Designing a minibinder against a bacterial nicotinate-nucleotide pyrophosphorylase

The binder covers a mostly helical surface where a small nonpolar patch lies among charged side chains, most of them acidic. This surface belongs to the target, a probable nicotinate-nucleotide pyrophosphorylase (carboxylating) from bacteria.

Target sequence: MYKLPVDLIKQALEEDGAFADITTLSTVPEEQWSEARILARKPGVVAGIAVAVEVFHQVDERVQVQQLVKDGASVEANQDLLLLKGPSRAVLSAERVALNFLGRLSGIATLTAHCAQALAGTQTRILDTRKTTPGLRALEKMAVQLGGGQNHRFGLSDGVLIKDNHIKAAGGIAEAVAAARRSAPHLLKIEVECEVLDEVRTAIVAGADVILLDNMTLAQMRQAVEVIREEDPRILIEASGNIGTDTERLAAVAATGVDFISLGALTHSAPNFDISLEFA

Starting binder sequence: SEERARRNRALVLYMFRIMKEVRKRREEFGLSEDRLAAFLAEMRRVVKGMLNSPEAKTHDDVSAEFLRLALKYASRPREEVVRLAGEVIEKASQ

Predicted complex (target, then binder):
């Protein structure tokens, strides 16, 4: 349901030199066909199957791909994900680019699922951020969703998040919120980033729809949640800043009663998922 | 400005002190749960207007609005509400 980034895939294949693969062209007969499998080496969550299929098809449309699992599927070590039949040259020349996309996106989905599991049974949900690989944001945010997370605003034009420098420029939280209310699209929520409880109190009065608790201790978060819930329970609460992906810490943050935890690490620090291609 | 931001924080803090005292003394004011909620919402709305005002609002402005709203929502005789509001203002000003 996401738009395939055909041009990005083309650029990745050009970068790798897939159409001038000297080793393959010098050692593999042109007429040869092979069967291969792409398999997980470890447990995880798969993301980017359609991207991987497009990689093979951009090299040679005759490559037949049988999908054994769907995006978002939990998989076990040594589980087959895709079966390939096609020209041996195409399978070899496309292999690394296909695995690079699949491995990165599955790594993000797997880390997201790990973090989301820490919050099972709570109301708190995991969000991504704008701290994405340049050029890959759409794919990386899709991988977060497949891992059971949700997307924060896609970009600067898609939501209002008032930070300390906006507050300084506007002359205060109340002025920043009022200016945003006058000018921003009426369907967008207004979020204010707060570092201390007095800013939280001001954001409540100013009419923020969402309050982001930035770099707070657990004790500060508990106090902020208590004040917000007492004054206006419609205000959504997001925790962010130096939280990390440790499951005990995530559970402790969720226990404060926040509605969301946003983690840049989901997209900027996810390990690649260990995926291999093997000929039959 | 920095001066405006500091003034606005002081007004908000004062409002919260008032609201804390009114919550503690809800029964003395004769405020049902629904009327207390309405009072608190209107206190926030009024102070929000002060934060955006071109005039430099003060604690006295917050106190005046508090008294007006206490008289609007409380179910006690006017003289008793005025006395209770005075006690709240004194406590919140400490």
């Amino acid at each position: 349901m996401y738009k395939l980034p055909v041009d990005l895939i083309k650029q990745a294949l050009e970068e790798d030199g897939a159409f001038a693969d000297i080793t393959t062209l010098s050692t593999v007969p042109e007429e040869q066909w092979s069967e291969a499998r792409i398999l997980a080496r470890k447990p995880g969550v798969v993301a980017g199957i359609a991207v991987a299929v497009e990689v093979f098809h951009q090299v040679d449309e005759r490559v037949q791909v049988q999908q054994l699992v769907k995006d978002g599927a939990s998989v076990e070590a040594n589980q087959d994900l895709l079966l390939l039949k096609g020209p041996s040259r195409a399978v070899l020349s496309a292999e690394r680019v296909a695995l690079n996309f699949l491995g990165r996106l599955s790594g993000i989905a797997t880390l997201t699922a790990h973090c989301a599991q820490a919050l099972a049974g709570t109301q708190t949900r995991i969000l991504d951020t704008r701290k994405t690989t340049p050029g890959l944001r759409a794919l990386e945010k899709m991988a977060v969703q497949l891992g059971g997370g949700q997307n924060h605003r896609f970009g600067l034009s898609d939501g209002v998040l008032i930070k300390d420098n906006h507050i300084k420029a506007a002359g205060g939280i109340a002025e920043a919120v009022a200016a945003a209310r006058r000018s921003a699209p009426h369907l967008l929520k207004i979020e204010v980033e707060c570092e201390v409880l007095d800013e939280v109190r001001t954001a409540i009065v100013a009419g923020a729809d969402v309050i982001l608790l930035d770099n707070m201790t657990l004790a500060q978060m508990r106090q902020a949640v208590e004040v917000i819930r007492e004054e206006d329970p419609r205000i959504l609460i997001e925790a962010s800043g130096n939280i990390g992906t440790d499951t005990e810490r995530l559970a402790a943050v969720a226990a404060t009663g926040v509605d969301f935890i946003s983690l840049g690490a989901l997209t900027h620090s996810a390990p690649n998922f260990d995926i291999s291609l093997e000929f039959a | 400005s920095e001066e405006r931001a500091r003034r606005n924080r002081a007004l908000v803090l004062y409002m919260f002190r008032i609201m804390k005292e009114v919550r503690k003394r809800r029964e003395e004011f004769g405020l049902s749960e629904d009327r207390l909620a309405a009072f608190l919402a209107e206190m926030r709305r009024v102070v929000k207007g002060m934060l955006n005002s071109p005039e430099a609002k003060t604690h006295d402005d917050v106190s005046a609005e508090f008294l007006r709203l206490a008289l609007k929502y409380a179910s006690r005789p006017r003289e008793e509400v005025v006395r209770l509001a005075g006690e709240v203002i004194e406590k919140a000003s400490q």

The 94-residue binder meets the target with its first two helices. They lie across target residues R201, T202, V205 and A206, reaching A174 and E175 on one side and E230 and E231 on the other. All structures and effects described here come from computation, not from experiment. Each mutant is compared with the working design, the best one so far, which is initially the starting binder.

Problem: Binder R44, on the second helix, lies against target E231, forming a salt bridge with its side chain and a hydrogen bond to its backbone. What does R44N do?

Solution: It is predicted to impair binding severely. The mutant cannot be placed on the target with confidence. Asparagine is short and neutral, so it probably lacks both the reach and the charge to hold the glutamate.

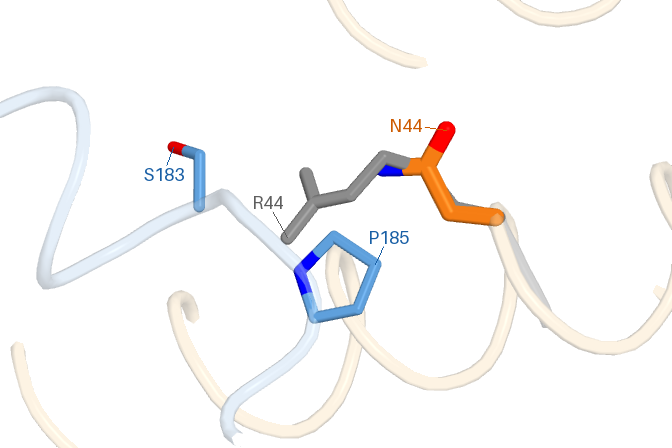
R44N with the earlier binder overlaid on the mutant's pose, showing the old side chain in gray, the new one in orange, and target S183 and P185 in blue. Each close-up shows one of several predicted models, with close polar atoms joined by dashes; the description keeps to bonds found in a majority of the models.

Problem: On the first helix, binder V12 nestles against target R201, T202 and V205. How does the slightly larger side chain of V12L fare?

Solution: This substitution is expected to hurt badly, and no reliable bound structure emerges. Both residues are nonpolar, which suggests a problem of shape: the space may fit valine too closely to admit leucine.

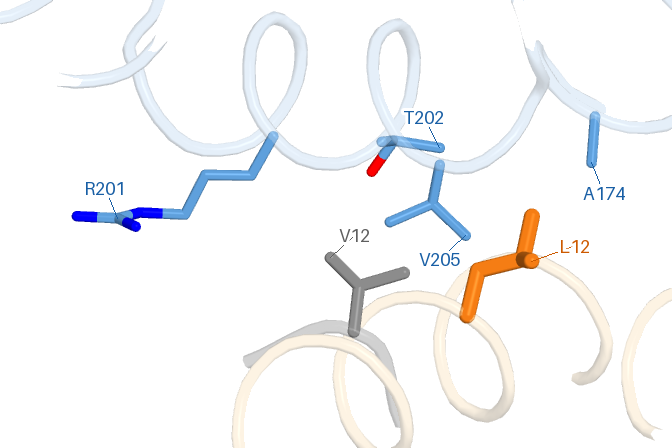
V12L beside target A174, R201, T202 and V205.

Problem: Binder K48, on the second helix, rests on target V205 and A206. Does K48R, which keeps the charge, make a difference?

Solution: It is predicted to improve binding, and K48R joins the working design. Arginine keeps those contacts and adds a hydrogen bond to the backbone of target V205, while binder L13 comes to rest on target R201. The longer side chain probably reaches the backbone carbonyl more easily.

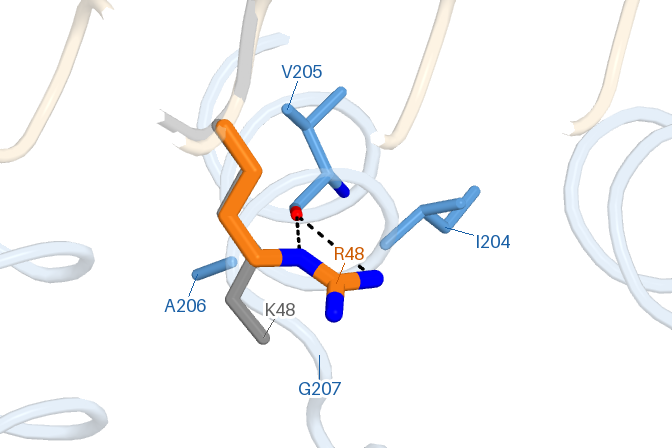
K48R with target I204, V205, A206 and G207.

Problem: Binder R44 engages both the charge and the backbone of target E231. What follows from the opposite exchange, R44K?

Solution: Predicted binding is essentially unchanged, so R44 stays. Lysine preserves the salt bridge and backbone hydrogen bond, although binder L13 loses its contact with target R201. Either long, positive side chain appears to serve here.

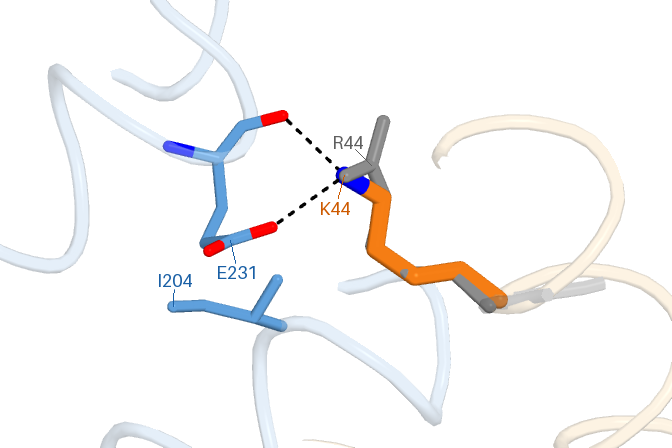
R44K near target I204 and E231.

Problem: R44M puts a long, uncharged side chain in place of the arginine paired with target E231. What is the effect?

Solution: Methionine is expected to hurt greatly. The mutant has no dependable placement on the target. Set beside lysine, this suggests that length is not enough without a group that can pair with the glutamate.

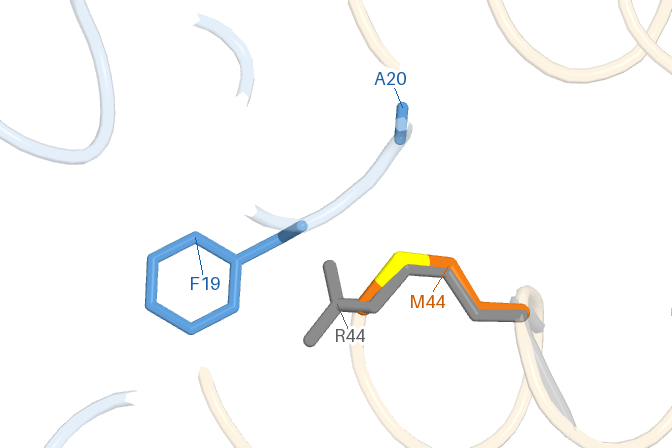
R44M with the earlier binder overlaid on the mutant's pose, alongside target F19 and A20.

Problem: Glutamine can donate hydrogen bonds, as binder R44 does to the backbone of target E231. Where does that leave R44Q?

Solution: The substitution is predicted to impair binding sharply, leaving the bound arrangement uncertain. Of the replacements tried here, only lysine matches arginine, so positive charge is the likely requirement.

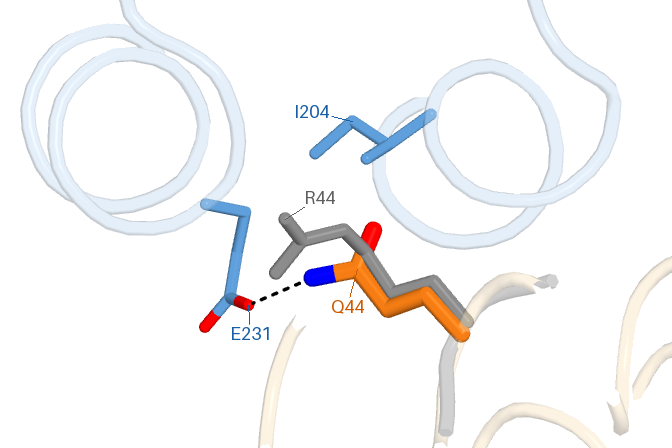
R44Q beside target I204 and E231.

Problem: Binder L13, on the first helix, lies against target D198 and R201. What happens with the polar substitution L13N?

Solution: It is expected to help and is carried forward. Asparagine only grazes the same residues, so the contacts do not explain the gain. Perhaps a polar amide suits these charged neighbours better than a hydrocarbon does.

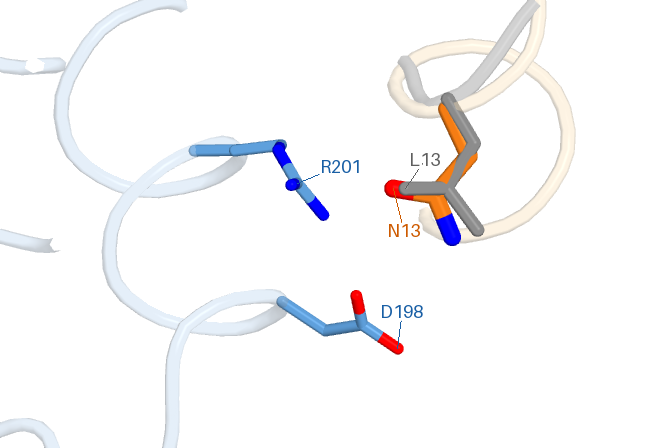
L13N with target D198 and R201.

Problem: Near the start of the first helix, binder R4 forms a salt bridge with target E175. How does R4Y compare?

Solution: Tyrosine is predicted to impair binding greatly, and no trustworthy model of the complex results. A neutral ring cannot replace the charge pair, which may secure this end of the helix.

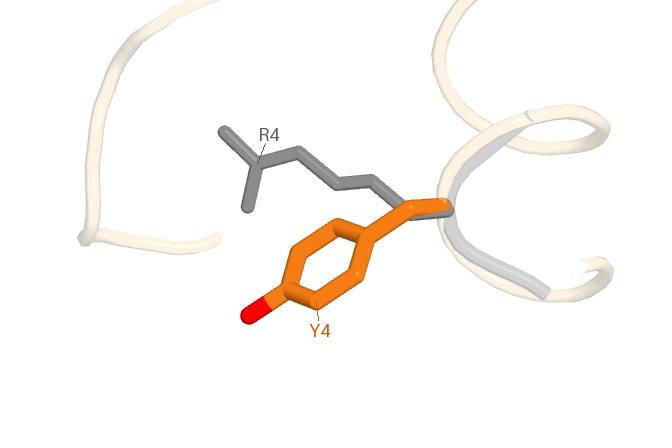
R4Y with the earlier binder overlaid on the mutant's pose and no target residues drawn.

Problem: Binder L51, on the second helix, touches target A174 and V205. What comes of giving it an aromatic ring with L51F?

Solution: The change is expected to hurt. Phenylalanine keeps those contacts and reaches target A206, but binder M15 and V47 lose target V205, and binder R9 loses target D198. The ring seems to gain its extra contact by disturbing the fit elsewhere.

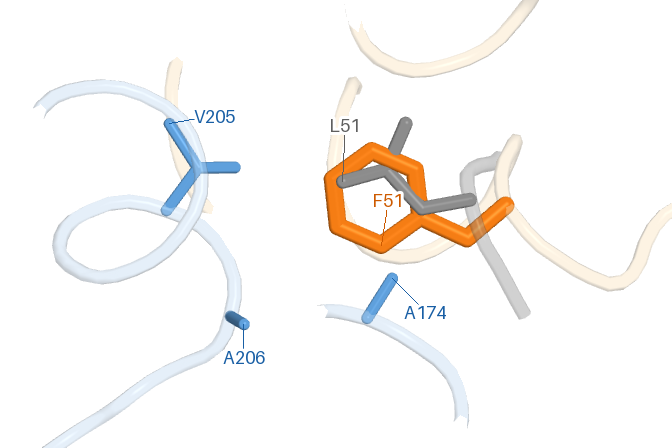
L51F among target A174, V205 and A206.

Problem: Farther along the first helix, binder R23 leans on target E230 and forms salt bridges with E230 and E231. What does R23H do?

Solution: It is predicted to impair binding severely. Histidine still touches target E230, but the salt bridges are gone. Being shorter and mostly uncharged at neutral pH, it is probably a poor partner for these glutamates.

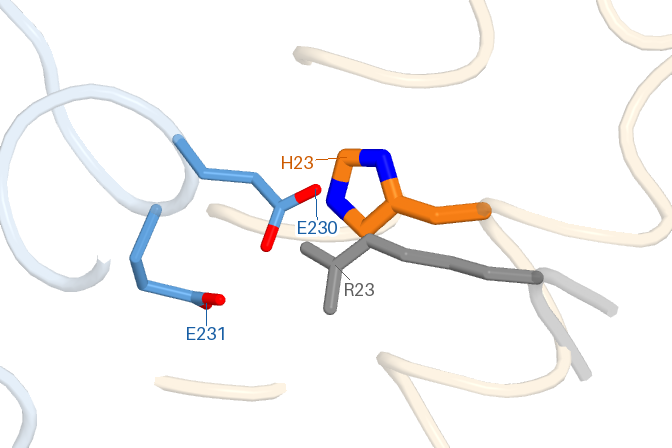
R23H with target E230 and E231.

Problem: Binder A5, on the first helix, just brushes target G171 and G172. Does the much longer side chain of A5R matter?

Solution: It is expected to make little difference, and A5 stays. Arginine lies more fully against the glycines but forms no salt bridge. Added contact at this edge apparently counts for little.

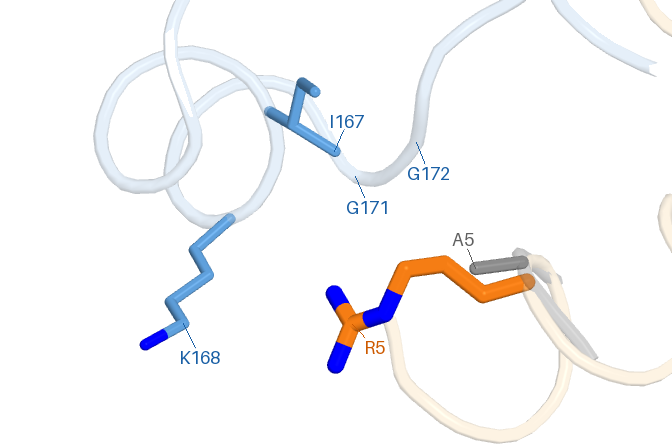
A5R near target I167, K168, G171 and G172.

Problem: Binder L40, on the second helix, has no consistent contact with the target. What should we expect of L40S?

Solution: Serine is predicted to improve binding and enters the working design. It forms a hydrogen bond to target E231. Binder R44 now also touches target D232 and forms a salt bridge with it, though it comes near the like charge of target R234. A small polar residue may both satisfy the glutamate and give R44 room to settle.

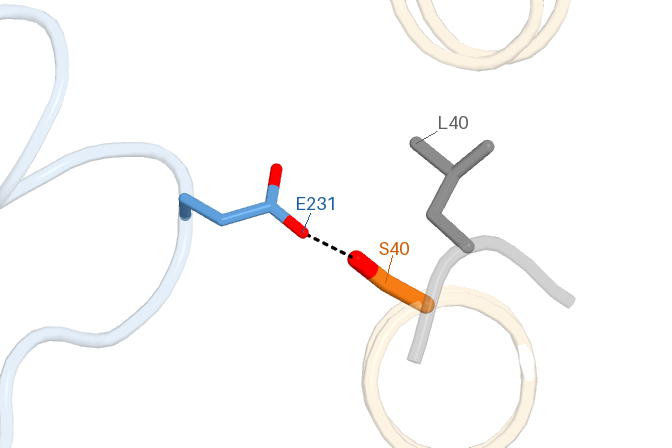
L40S beside target E231.

Problem: Binder F16, on the first helix, presses against target R201, I204 and E231. What is the effect of adding a hydroxyl with F16Y?

Solution: This is expected to hurt badly. Tyrosine keeps target R201 and E231 but trades I204 for V205, and binder R44 no longer packs against target D232. The hydroxyl may force the ring to shift, though these modest changes do not fully explain so large an effect.

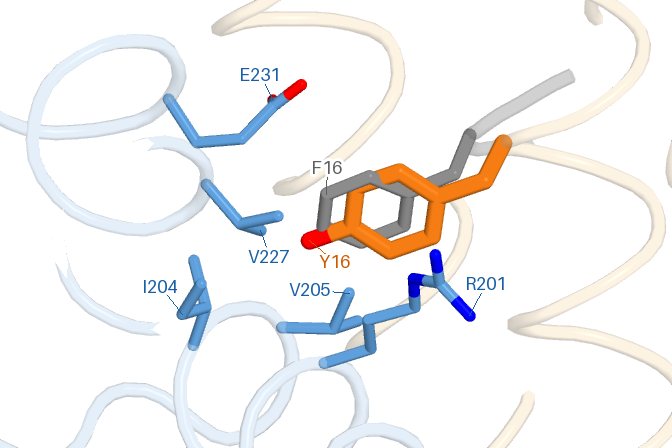
F16Y among target R201, I204, V205, V227 and E231.

Problem: The ring of binder F16 touches positive R201 as well as I204 and E231 on the target. How does the acidic substitution F16D fare?

Solution: Aspartate is predicted to impair binding drastically, with no convincing bound arrangement. It removes the ring's nonpolar surface and may repel target E231. Together with tyrosine, it suggests that this site prefers a wholly nonpolar side chain.

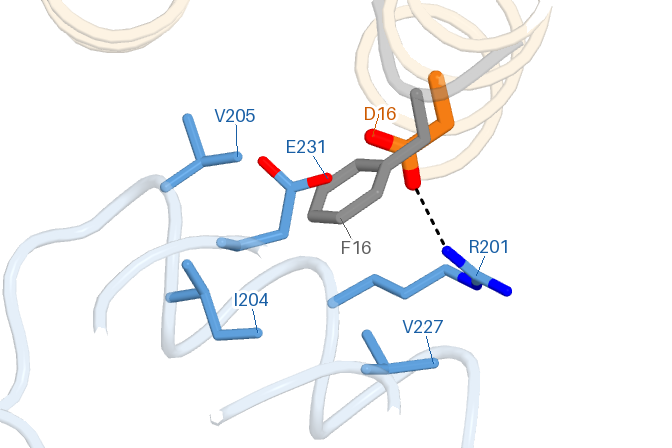
F16D with target R201, I204, V205, V227 and E231.

Problem: Binder N8, on the first helix, makes only glancing contact with target A174 and E175. What does a negative charge do in N8D?

Solution: Predicted binding stays about the same, so N8 remains. Aspartate skims only target A174, and binder L51 loses its contact with target V205. Position 8 may be too loosely engaged for the charge to matter.

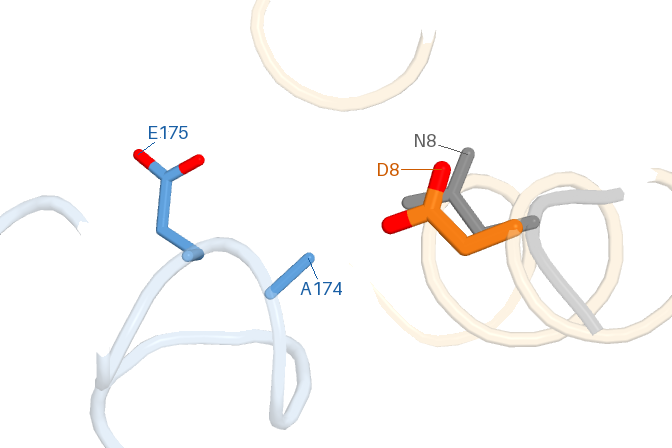
N8D near target A174 and E175.

Problem: Binder S40 forms a hydrogen bond to target E231. What happens when S40Y carries the hydroxyl on a ring?

Solution: The substitution is expected to hurt greatly, and serine stays. Tyrosine lies against target E231 without the hydrogen bond. As leucine also does worse than serine, the position seems to favor a small side chain with a well-placed donor.

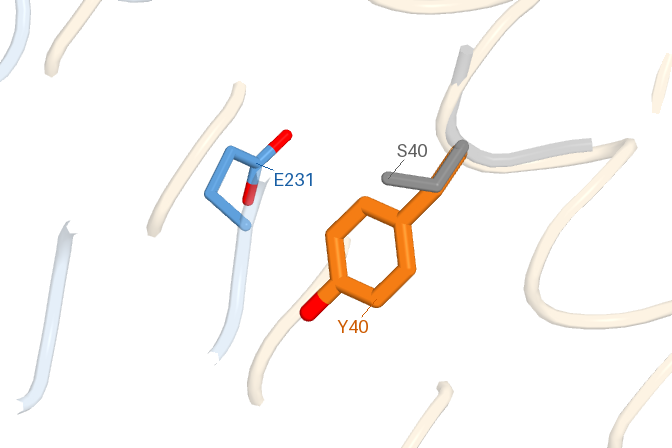
S40Y beside target E231.

The best design of the series is L13N+L40S+K48R, which is predicted to improve binding greatly over the start. Its interface is modelled with confidence, and in that model binder N13 forms a hydrogen bond to target D198.

Final binder sequence: SEERARRNRALVNYMFRIMKEVRKRREEFGLSEDRLAAFSAEMRRVVRGMLNSPEAKTHDDVSAEFLRLALKYASRPREEVVRLAGEVIEKASQ

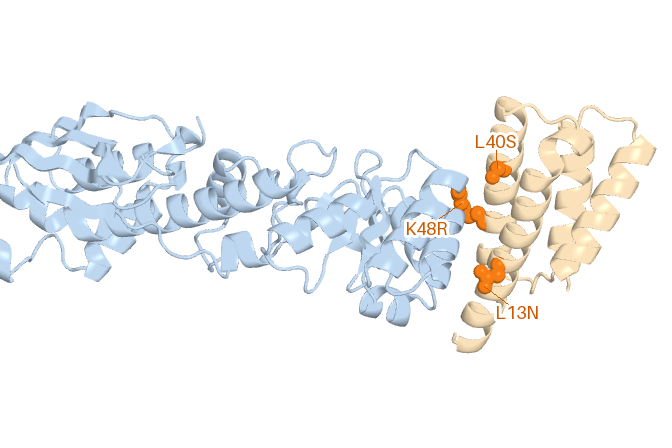
The whole final complex, with the target in pale blue, the binder in pale orange and the side chains of L13N+L40S+K48R as orange spheres.

What, then, does this target want from a binder? Around target I204 and V205, the predictions favor closely fitted nonpolar side chains: binder V12, F16 and L51, accompanied in the model by the untested M15 and V47. For the acidic flanks they favor positive charge, with binder R4 facing target E175, binder R23 facing target E230 and E231, and arginine or lysine at binder position 44 facing target E231. They also favor well-placed hydrogen bond donors: binder R48 for the backbone of target V205 and A206, a small serine at binder position 40 for target E231, and asparagine at binder position 13 beside target D198.

The predictions argue against neutral replacements at binder positions 4, 23 and 44, extra bulk at 12, 40 and 51, and a hydroxyl or negative charge at 16. Added contact alone, as at positions 5 and 51, brings no expected gain.